# Editing a minibinder against ribosomal protein bS20

The target was small ribosomal subunit protein bS20 from Cyanothece sp.

Target sequence: MANIKSAIKRVEITERNRLHNKSYKSAVKTLTKKYFDAVAAYSASPSNDALQAAQTSLSAAFSKIDKAVKRGVIHRNNGARKKARLARALNRHLANAAS

Starting binder sequence: QSEIEEIVKAIEIFIEILNDLRRELENAKKRLAKSKDEFEQFILEVMIEILEDQAYNVEQKIEELKKELEKLLKKHQ

Co-folded model of the target and the binder:
């Protein structure tokens, strides 16, 4: 037998989801900052270890974006665009290090 | 009735939530337009996408509740 949720309960659920989305945004921000810091470190002092650190941080950021897409926090098309943008930031510094 | 009062109250709360979301969204868009930092631009775009989706969902909930209210008012005529 289906139960109709009260209008006030629907507000409570909406606020809970809003707080949850905030948590996802904060986690993406943290992982993305680590990535950009690692890219800057690689650009300033190129090495295989620094490149690996940047790539590891990129993978961690990708994983969090994928989880946000899976949970419906971010639309699938936007998730793919965000991942492509992160990858391009590293690729620019790979080209610079080659010169 | 109690159900009518509950729906009206919920609509009022959702409108307040929507106004807060729209304010946060406007502020994020203003910051993005001025930003020259790639990290900041990325995070602001993520925030805008999340806020736009949340605002749309709240708008839909308000419309759903308005329809439910209209139905209840017709039932009590």

All structures here were predicted, and every effect on binding was a computed judgement of the modelled interface, not a measurement.

## Glu38Val

Glu38Val, in the binder's second helix, was predicted to weaken binding. The glutamate had lain against the target's Phe36 and formed a salt bridge with its Arg92. Valine kept the Phe36 contact but had no charge to offer the arginine. The lost ion pair probably outweighed the small packing gains elsewhere.

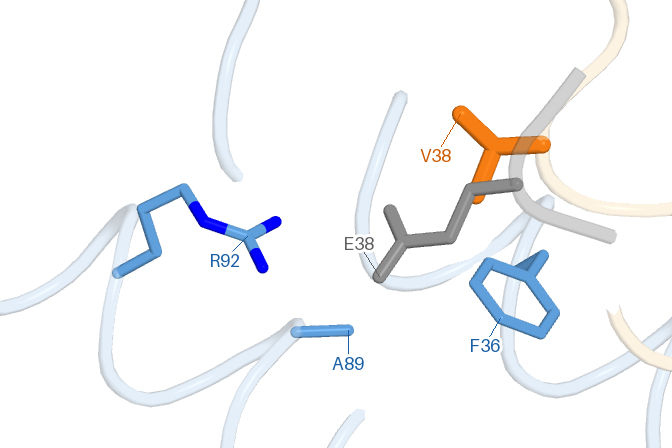
Glu38Val with target Phe36, Ala89 and Arg92, showing the old side chain in gray, the new one in orange and target residues in blue. In every panel, a dashed line is a polar contact in that particular model; some don't hold up in repeat predictions, and the text doesn't count them.

## Asp20Tyr

For Asp20Tyr, in the first helix, the predicted effect was strongly negative. The aspartate had only grazed target Arg18. The mutant could not be placed on the target with confidence, so there were no reliable new contacts to explain the result.

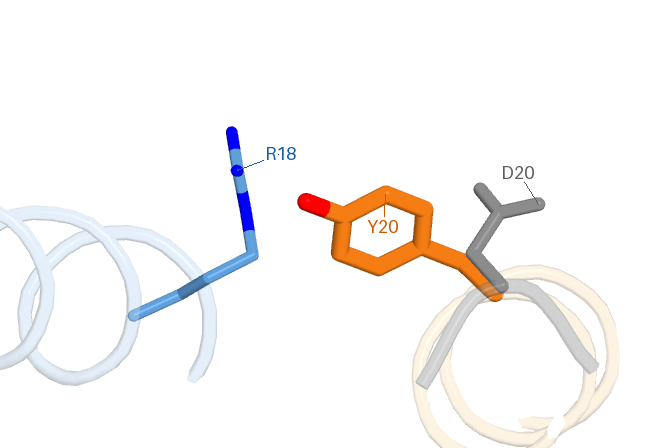
Asp20Tyr beside target Arg18.

## Ile50Asn

Ile50Asn, in the second helix, left predicted binding about the same. Isoleucine had rested against target Lys25 and Val73, whereas the polar asparagine only brushed Asn21 and Val73. Binder Glu49 also lost its packing with target Asn78, while binder Phe14 reached Arg10. The thinner packing had no evident cost here, and the starting design remained the parent sequence.

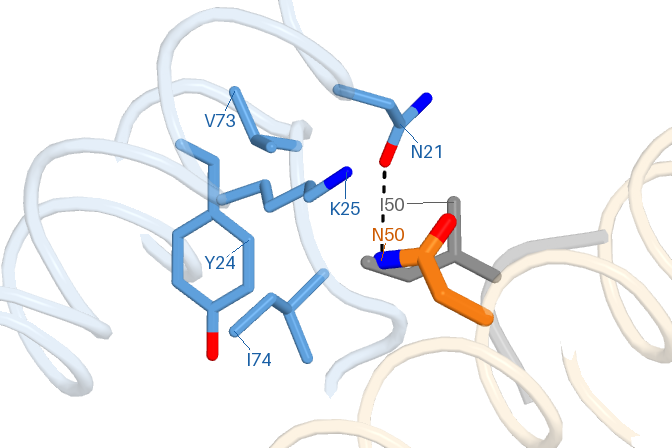
Ile50Asn near target Asn21, Lys25 and Val73.

## Lys61Tyr

The predicted effect of Lys61Tyr, further along the second helix, was neutral. Lysine had hardly reached target Thr14, and the tyrosine lay against Arg10. Meanwhile, contacts from the start of the binder's first helix shifted from target Ala7 and Ile8 toward Ile4, so the gains and losses may have cancelled.

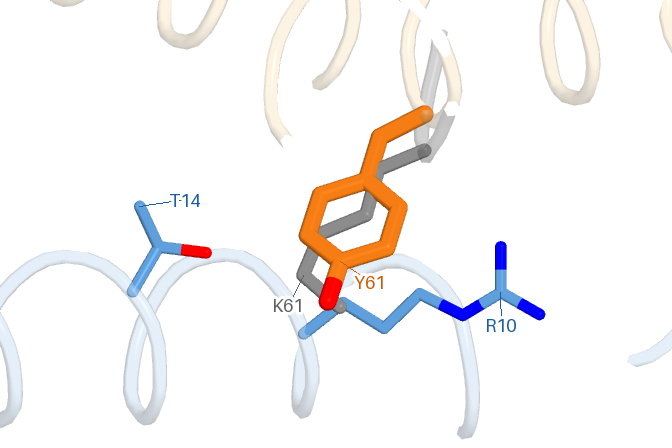
Lys61Tyr with target Arg10 and Thr14.

## Phe42Tyr

Phe42Tyr made no appreciable difference to predicted binding. This second-helix ring sat among target Thr32, Lys82, Arg85 and Leu86. Tyrosine preserved that packing and added a hydrogen bond to the backbone of Lys82. A hydroxyl must give up water to form such a bond, which may be why it brought no net benefit.

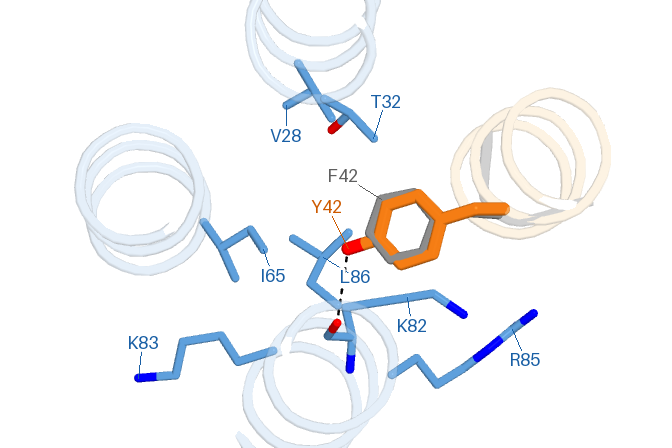
Phe42Tyr among target Thr32, Lys82, Arg85 and Leu86.

## Gln54Glu

Gln54Glu, in the second helix, was predicted to strengthen binding greatly. Glutamine had made only glancing contact with target Asn17, Arg18 and Asn21, but glutamate settled against Asn21 and hydrogen-bonded to it. Binder Phe14 and Leu65 also picked up target Arg10 and Ala7, respectively. A carboxylate is a strong hydrogen-bond acceptor, and its charge probably suited this basic stretch of the target. The mutant became the parent sequence.

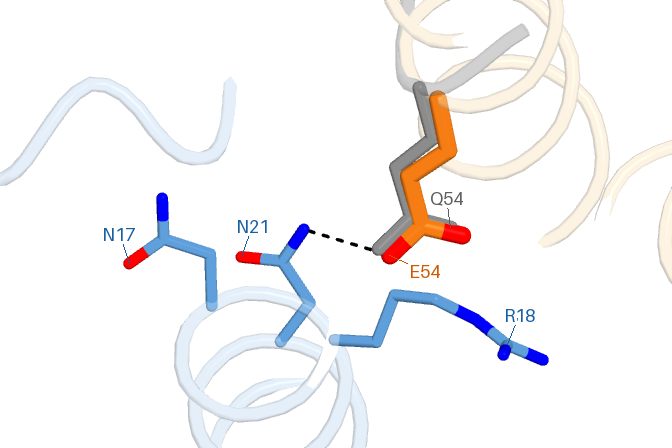
Gln54Glu with target Asn17, Arg18 and Asn21.

## Phe14Leu

With Phe14Leu, the predicted effect was negative. In the parent sequence, this first-helix ring spanned target Arg10, Val11 and Thr14. Leucine held on to Val11 and Thr14 but let go of Arg10, which binder Leu65 now touched. The smaller side chain seemed a poor substitute for a flat ring that could lie along the arginine.

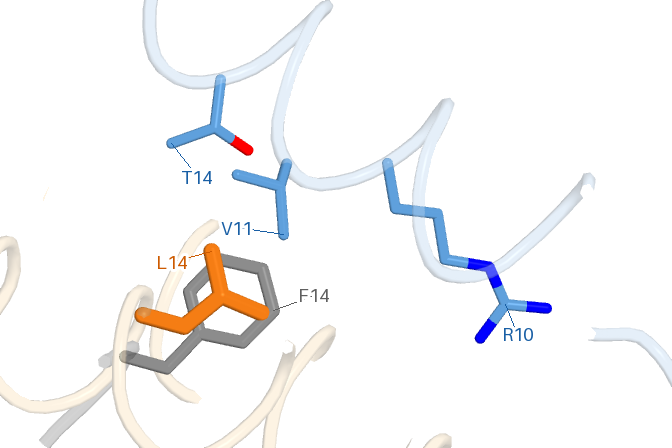
Phe14Leu against target Arg10, Val11 and Thr14.

## Glu6Asp

Shortening an acid near the binder's amino terminus, Glu6Asp, had a neutral predicted effect. Both side chains touched target Ile8 and carried the same charge, so the extra methylene of glutamate appeared dispensable.

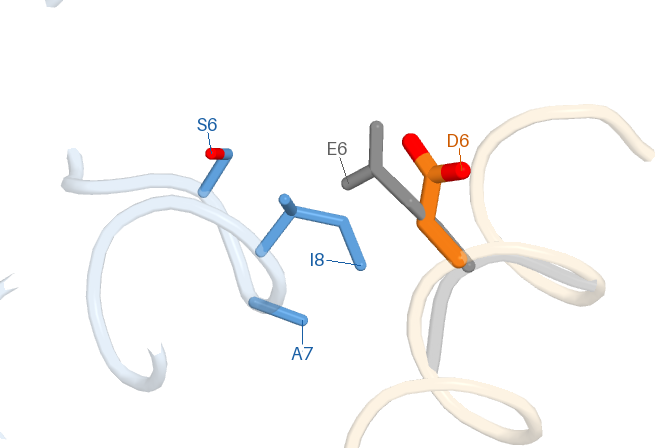
Glu6Asp near target Ser6, Ala7 and Ile8.

## Ile50Gln

Ile50Gln was predicted to weaken binding sharply. With Glu54 in place, Ile50 had nestled against target Asn21, Lys25 and Val73, and glutamine gave up Val73. Packing was also lost between binder Ile43 and target Val28, and between Glu54 and Asn21, although binder Glu49 gained a salt bridge to Arg81.

Asparagine had been tolerated here, so polarity alone was an unlikely explanation. The longer glutamine may have disturbed Glu54, one helical turn away, which the earlier parent sequence had lacked.

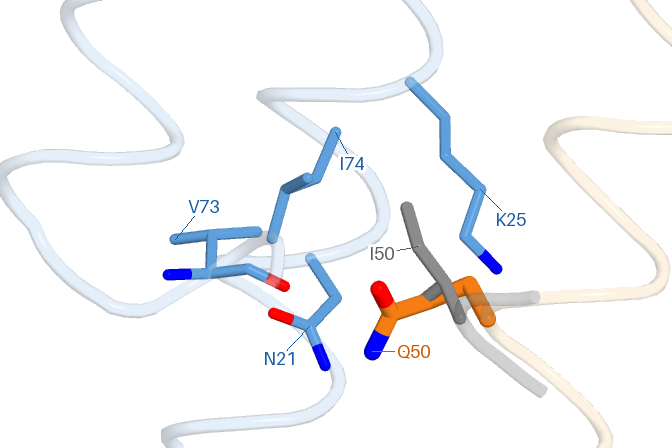
Ile50Gln with target Asn21, Lys25 and Val73.

## Phe14Trp

The larger ring of Phe14Trp had a strongly negative predicted effect. Like leucine, tryptophan retained target Val11 and Thr14 but lost Arg10. Neither a smaller nor a larger hydrophobic residue had reproduced the phenylalanine's contacts, which suggested that shape mattered here. The contacts did not show why tryptophan cost more.

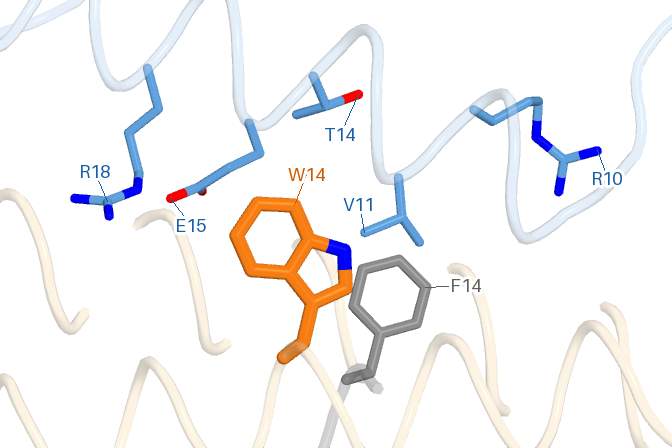
Phe14Trp beside target Arg10, Val11 and Thr14.

## Ile50Tyr

Binding was predicted to be much weaker with Ile50Tyr. Tyrosine kept target Lys25 but lost Asn21 and Val73. As with glutamine, binder Ile43 came away from Val28 and Glu54 stopped packing against Asn21, while Glu49 paired with Arg81. Binder Phe14 lost Arg10 as well. The shared pattern suggested that a longer side chain at position 50 unsettled the surrounding interface.

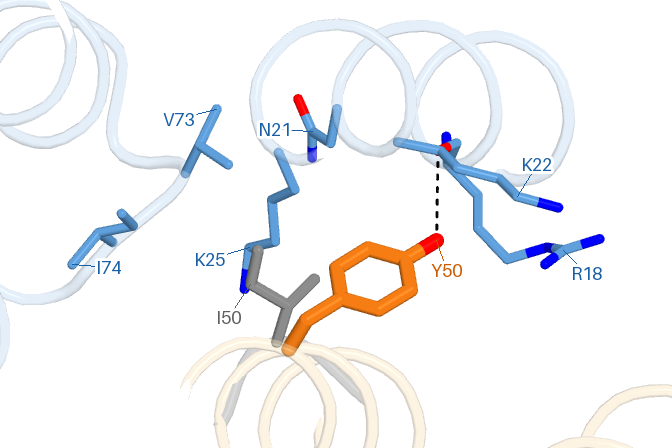
Ile50Tyr near target Asn21, Lys25 and Val73.

## Glu6Leu

Glu6Leu was predicted to weaken binding. The glutamate had touched target Ile8, whereas leucine met Ile4, as binder Glu3 now did. A new salt bridge between binder Glu64 and target Arg10 did not compensate. Since aspartate had been tolerated, the cost may have come from removing a negative charge near a basic target, or from the shift away from Ile8.

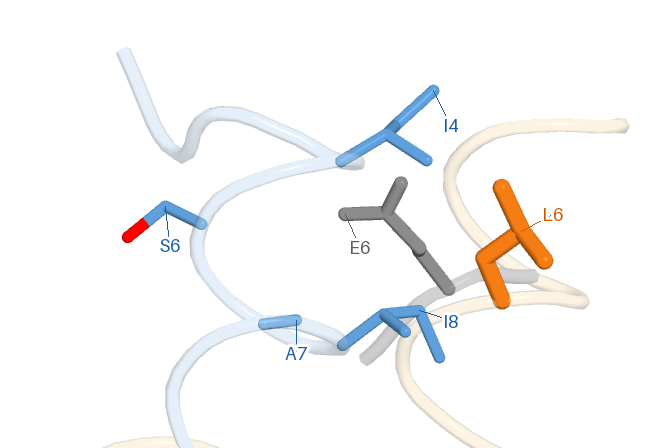
Glu6Leu with target Ile4, Ala7 and Ile8.

## Val46Phe

For Val46Phe, in the second helix, the predicted effect was positive. Valine had reached only target Lys82. Phenylalanine kept that contact and extended to Val28 and Ile74, apparently filling hydrophobic space that the shorter side chain had left open. This mutant, carrying both Glu54 and Phe46, became the parent sequence.

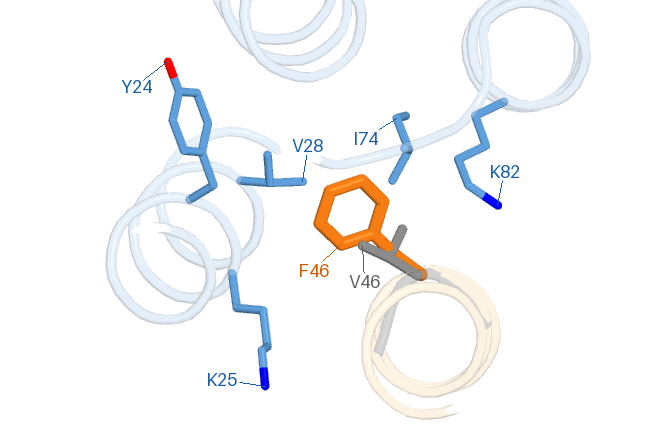
Val46Phe among target Val28, Ile74 and Lys82.

## Glu54Ala

Glu54Ala was predicted to weaken binding severely. The glutamate's hydrogen bond and packing with target Asn21 disappeared, and alanine made no lasting contact. Binder Ile50 also lost Asn21 and Ile74, and Glu6 lost Ala7, although Phe46 gained Lys25. Glu54 therefore seemed to help seat its neighbours as well as making its own bond.

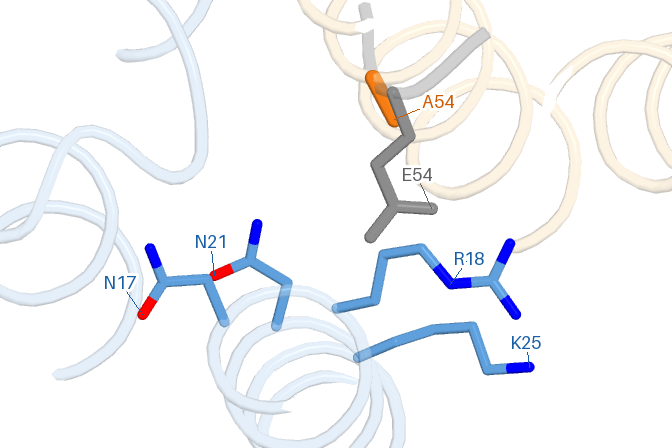
Glu54Ala facing target Asn17, Arg18 and Asn21.

## Asp20Glu

Predicted binding was essentially unchanged by Asp20Glu. Aspartate had no persistent target contact in this parent sequence, while the longer glutamate reached Arg18 and formed a salt bridge. Ion pairs at the edge of an interface compete with water and often add little, which may have applied here. Unlike tyrosine, the second acid was tolerated.

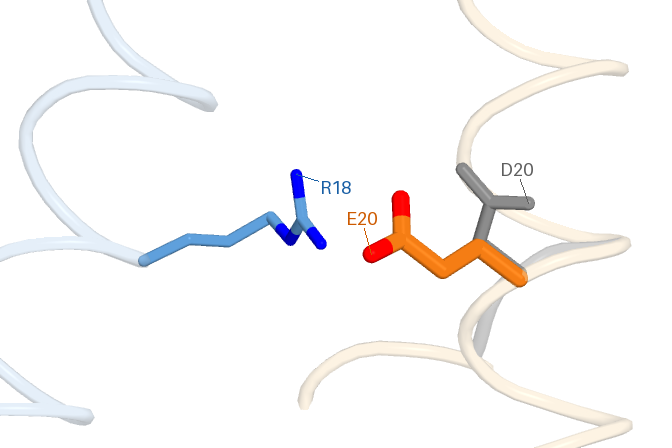
Asp20Glu beside target Arg18.

## Glu6Asp with Phe46 present

On this parent sequence, the predicted effect of Glu6Asp was again neutral. Glutamate had touched target Ala7 and Ile8, and aspartate kept only Ile8. The Ala7 contact thus appeared expendable when the acid and its contact with Ile8 remained.

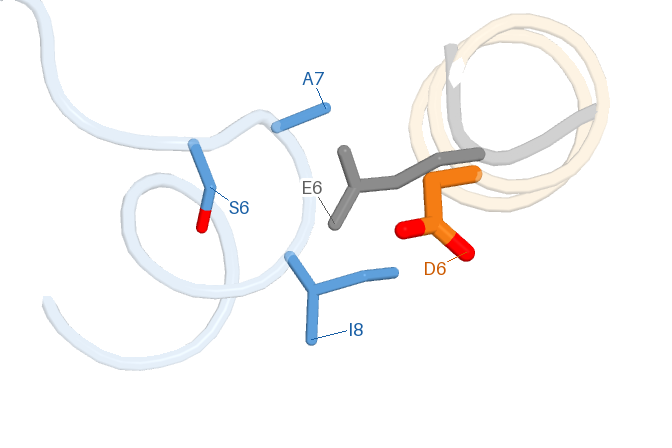
Glu6Asp with target Ala7 and Ile8.

## Phe39Gln

Phe39Gln, in the second helix, was predicted neither to strengthen nor to weaken binding. The ring had covered target Lys29, Thr32, Lys33 and Phe36, while glutamine kept Lys33 and Phe36. Binder Ile43 took up Thr32 and released Val28. That partial replacement may have cushioned the edit, and the ring was evidently less important than its broad footprint implied.

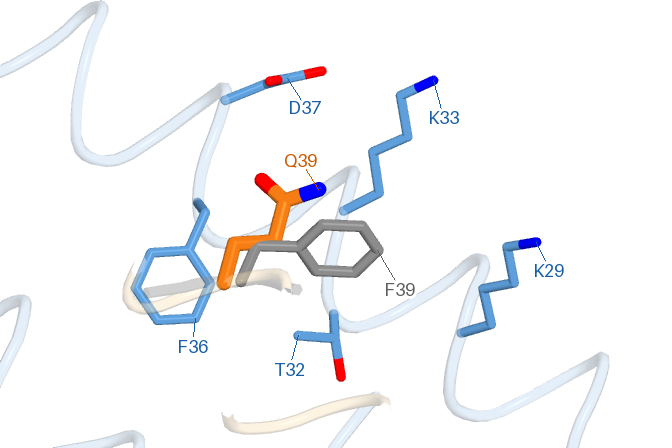
Phe39Gln against target Lys29, Thr32, Lys33 and Phe36.

## Glu54Arg

The charge reversal Glu54Arg had a strongly negative predicted effect. Arginine abandoned the hydrogen bond to target Asn21 and lay against Arg18, bringing like charges together. Binder Ile17 lost Arg18, Ile50 lost Asn21 and Glu6 lost Ala7. New contacts from binder Phe46 to Lys25 and Glu49 to Arg81 did not make up for this. Repulsion probably contributed, but alanine had also been very costly, so losing the carboxylate may have been enough.

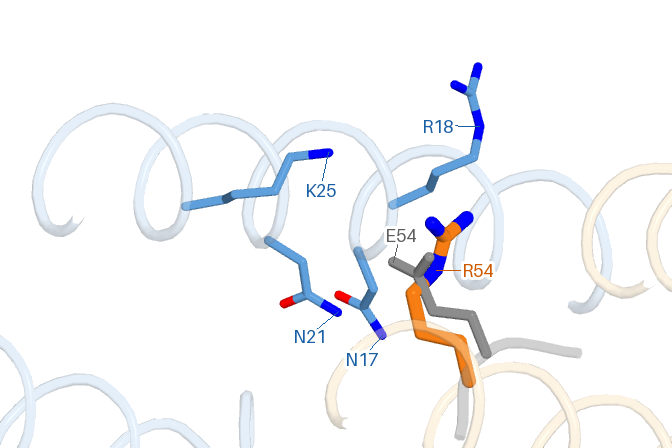
Glu54Arg with target Arg18 and Asn21.

## Ile43His

Ile43His had little predicted effect on binding. This second-helix isoleucine had touched target Val28 and Lys29, and histidine retained only Lys29, while binder Phe46 gained Lys25. With Phe46 also covering Val28 in the parent sequence, the lost contact may have been redundant.

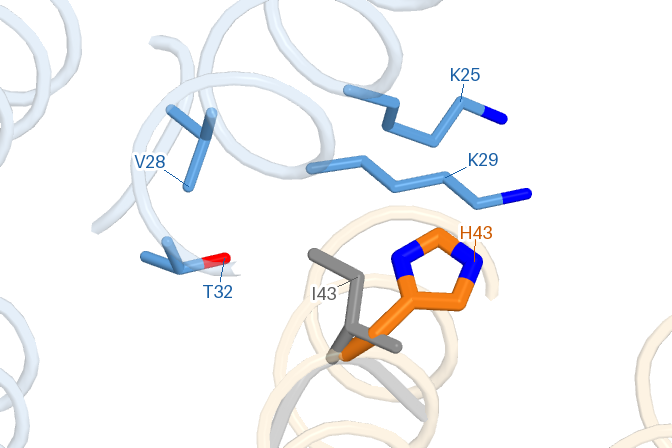
Ile43His near target Val28 and Lys29.

## The final design

The best design carried Gln54Glu and Val46Phe. It was predicted to bind much more strongly than the starting design, with a confidently modelled interface.

Final binder sequence: QSEIEEIVKAIEIFIEILNDLRRELENAKKRLAKSKDEFEQFILEFMIEILEDEAYNVEQKIEELKKELEKLLKKHQ

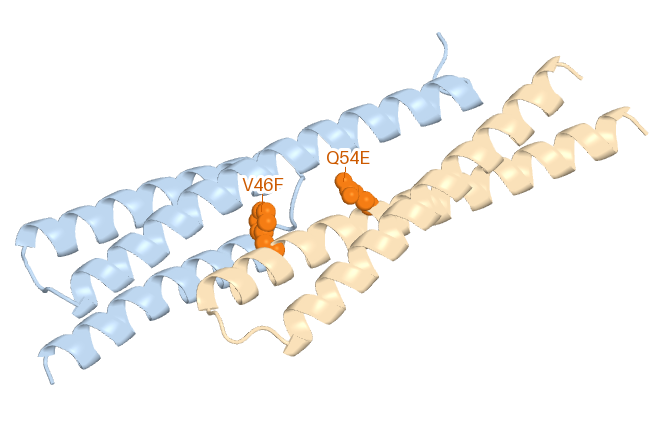
The final complex, with the target in pale blue, the binder in pale orange and the edited side chains, Phe46 and Glu54, as orange spheres.

## What the predictions favored against bS20

The predictions favored well-fitted hydrophobic side chains, supported by acids facing this basic target. The clearest preference was for glutamate at binder position 54, hydrogen-bonded to target Asn21; glutamine, alanine and arginine all fared far worse. Phenylalanine was favored at position 46, reaching target Val28, Ile74 and Lys82, and at position 14, across Arg10, Val11 and Thr14. Position 50 suited a compact residue such as isoleucine beside target Val73, and position 38 favored glutamate, paired with Arg92, over valine.

Other binder positions were more permissive. Position 42 accepted either phenylalanine or tyrosine, positions 6 and 20 took either acid, and Gln39, His43 and Tyr61 were each tolerated. The binder's Glu45, Glu49 and Glu68 formed salt bridges with target Arg85, Lys82 and Arg10, respectively, but their importance was not tested.

The edits to avoid, by these predictions, were replacing the acids at positions 6, 20, 38 or 54 with hydrophobic residues, placing a positive charge at 54, lengthening the side chain at 50, and resizing the one at 14. An added hydrogen bond or salt bridge did not by itself improve predicted binding. The predicted gains came where a loosely engaged side chain was replaced by one that fitted both the shape and the chemistry of the nearby target surface.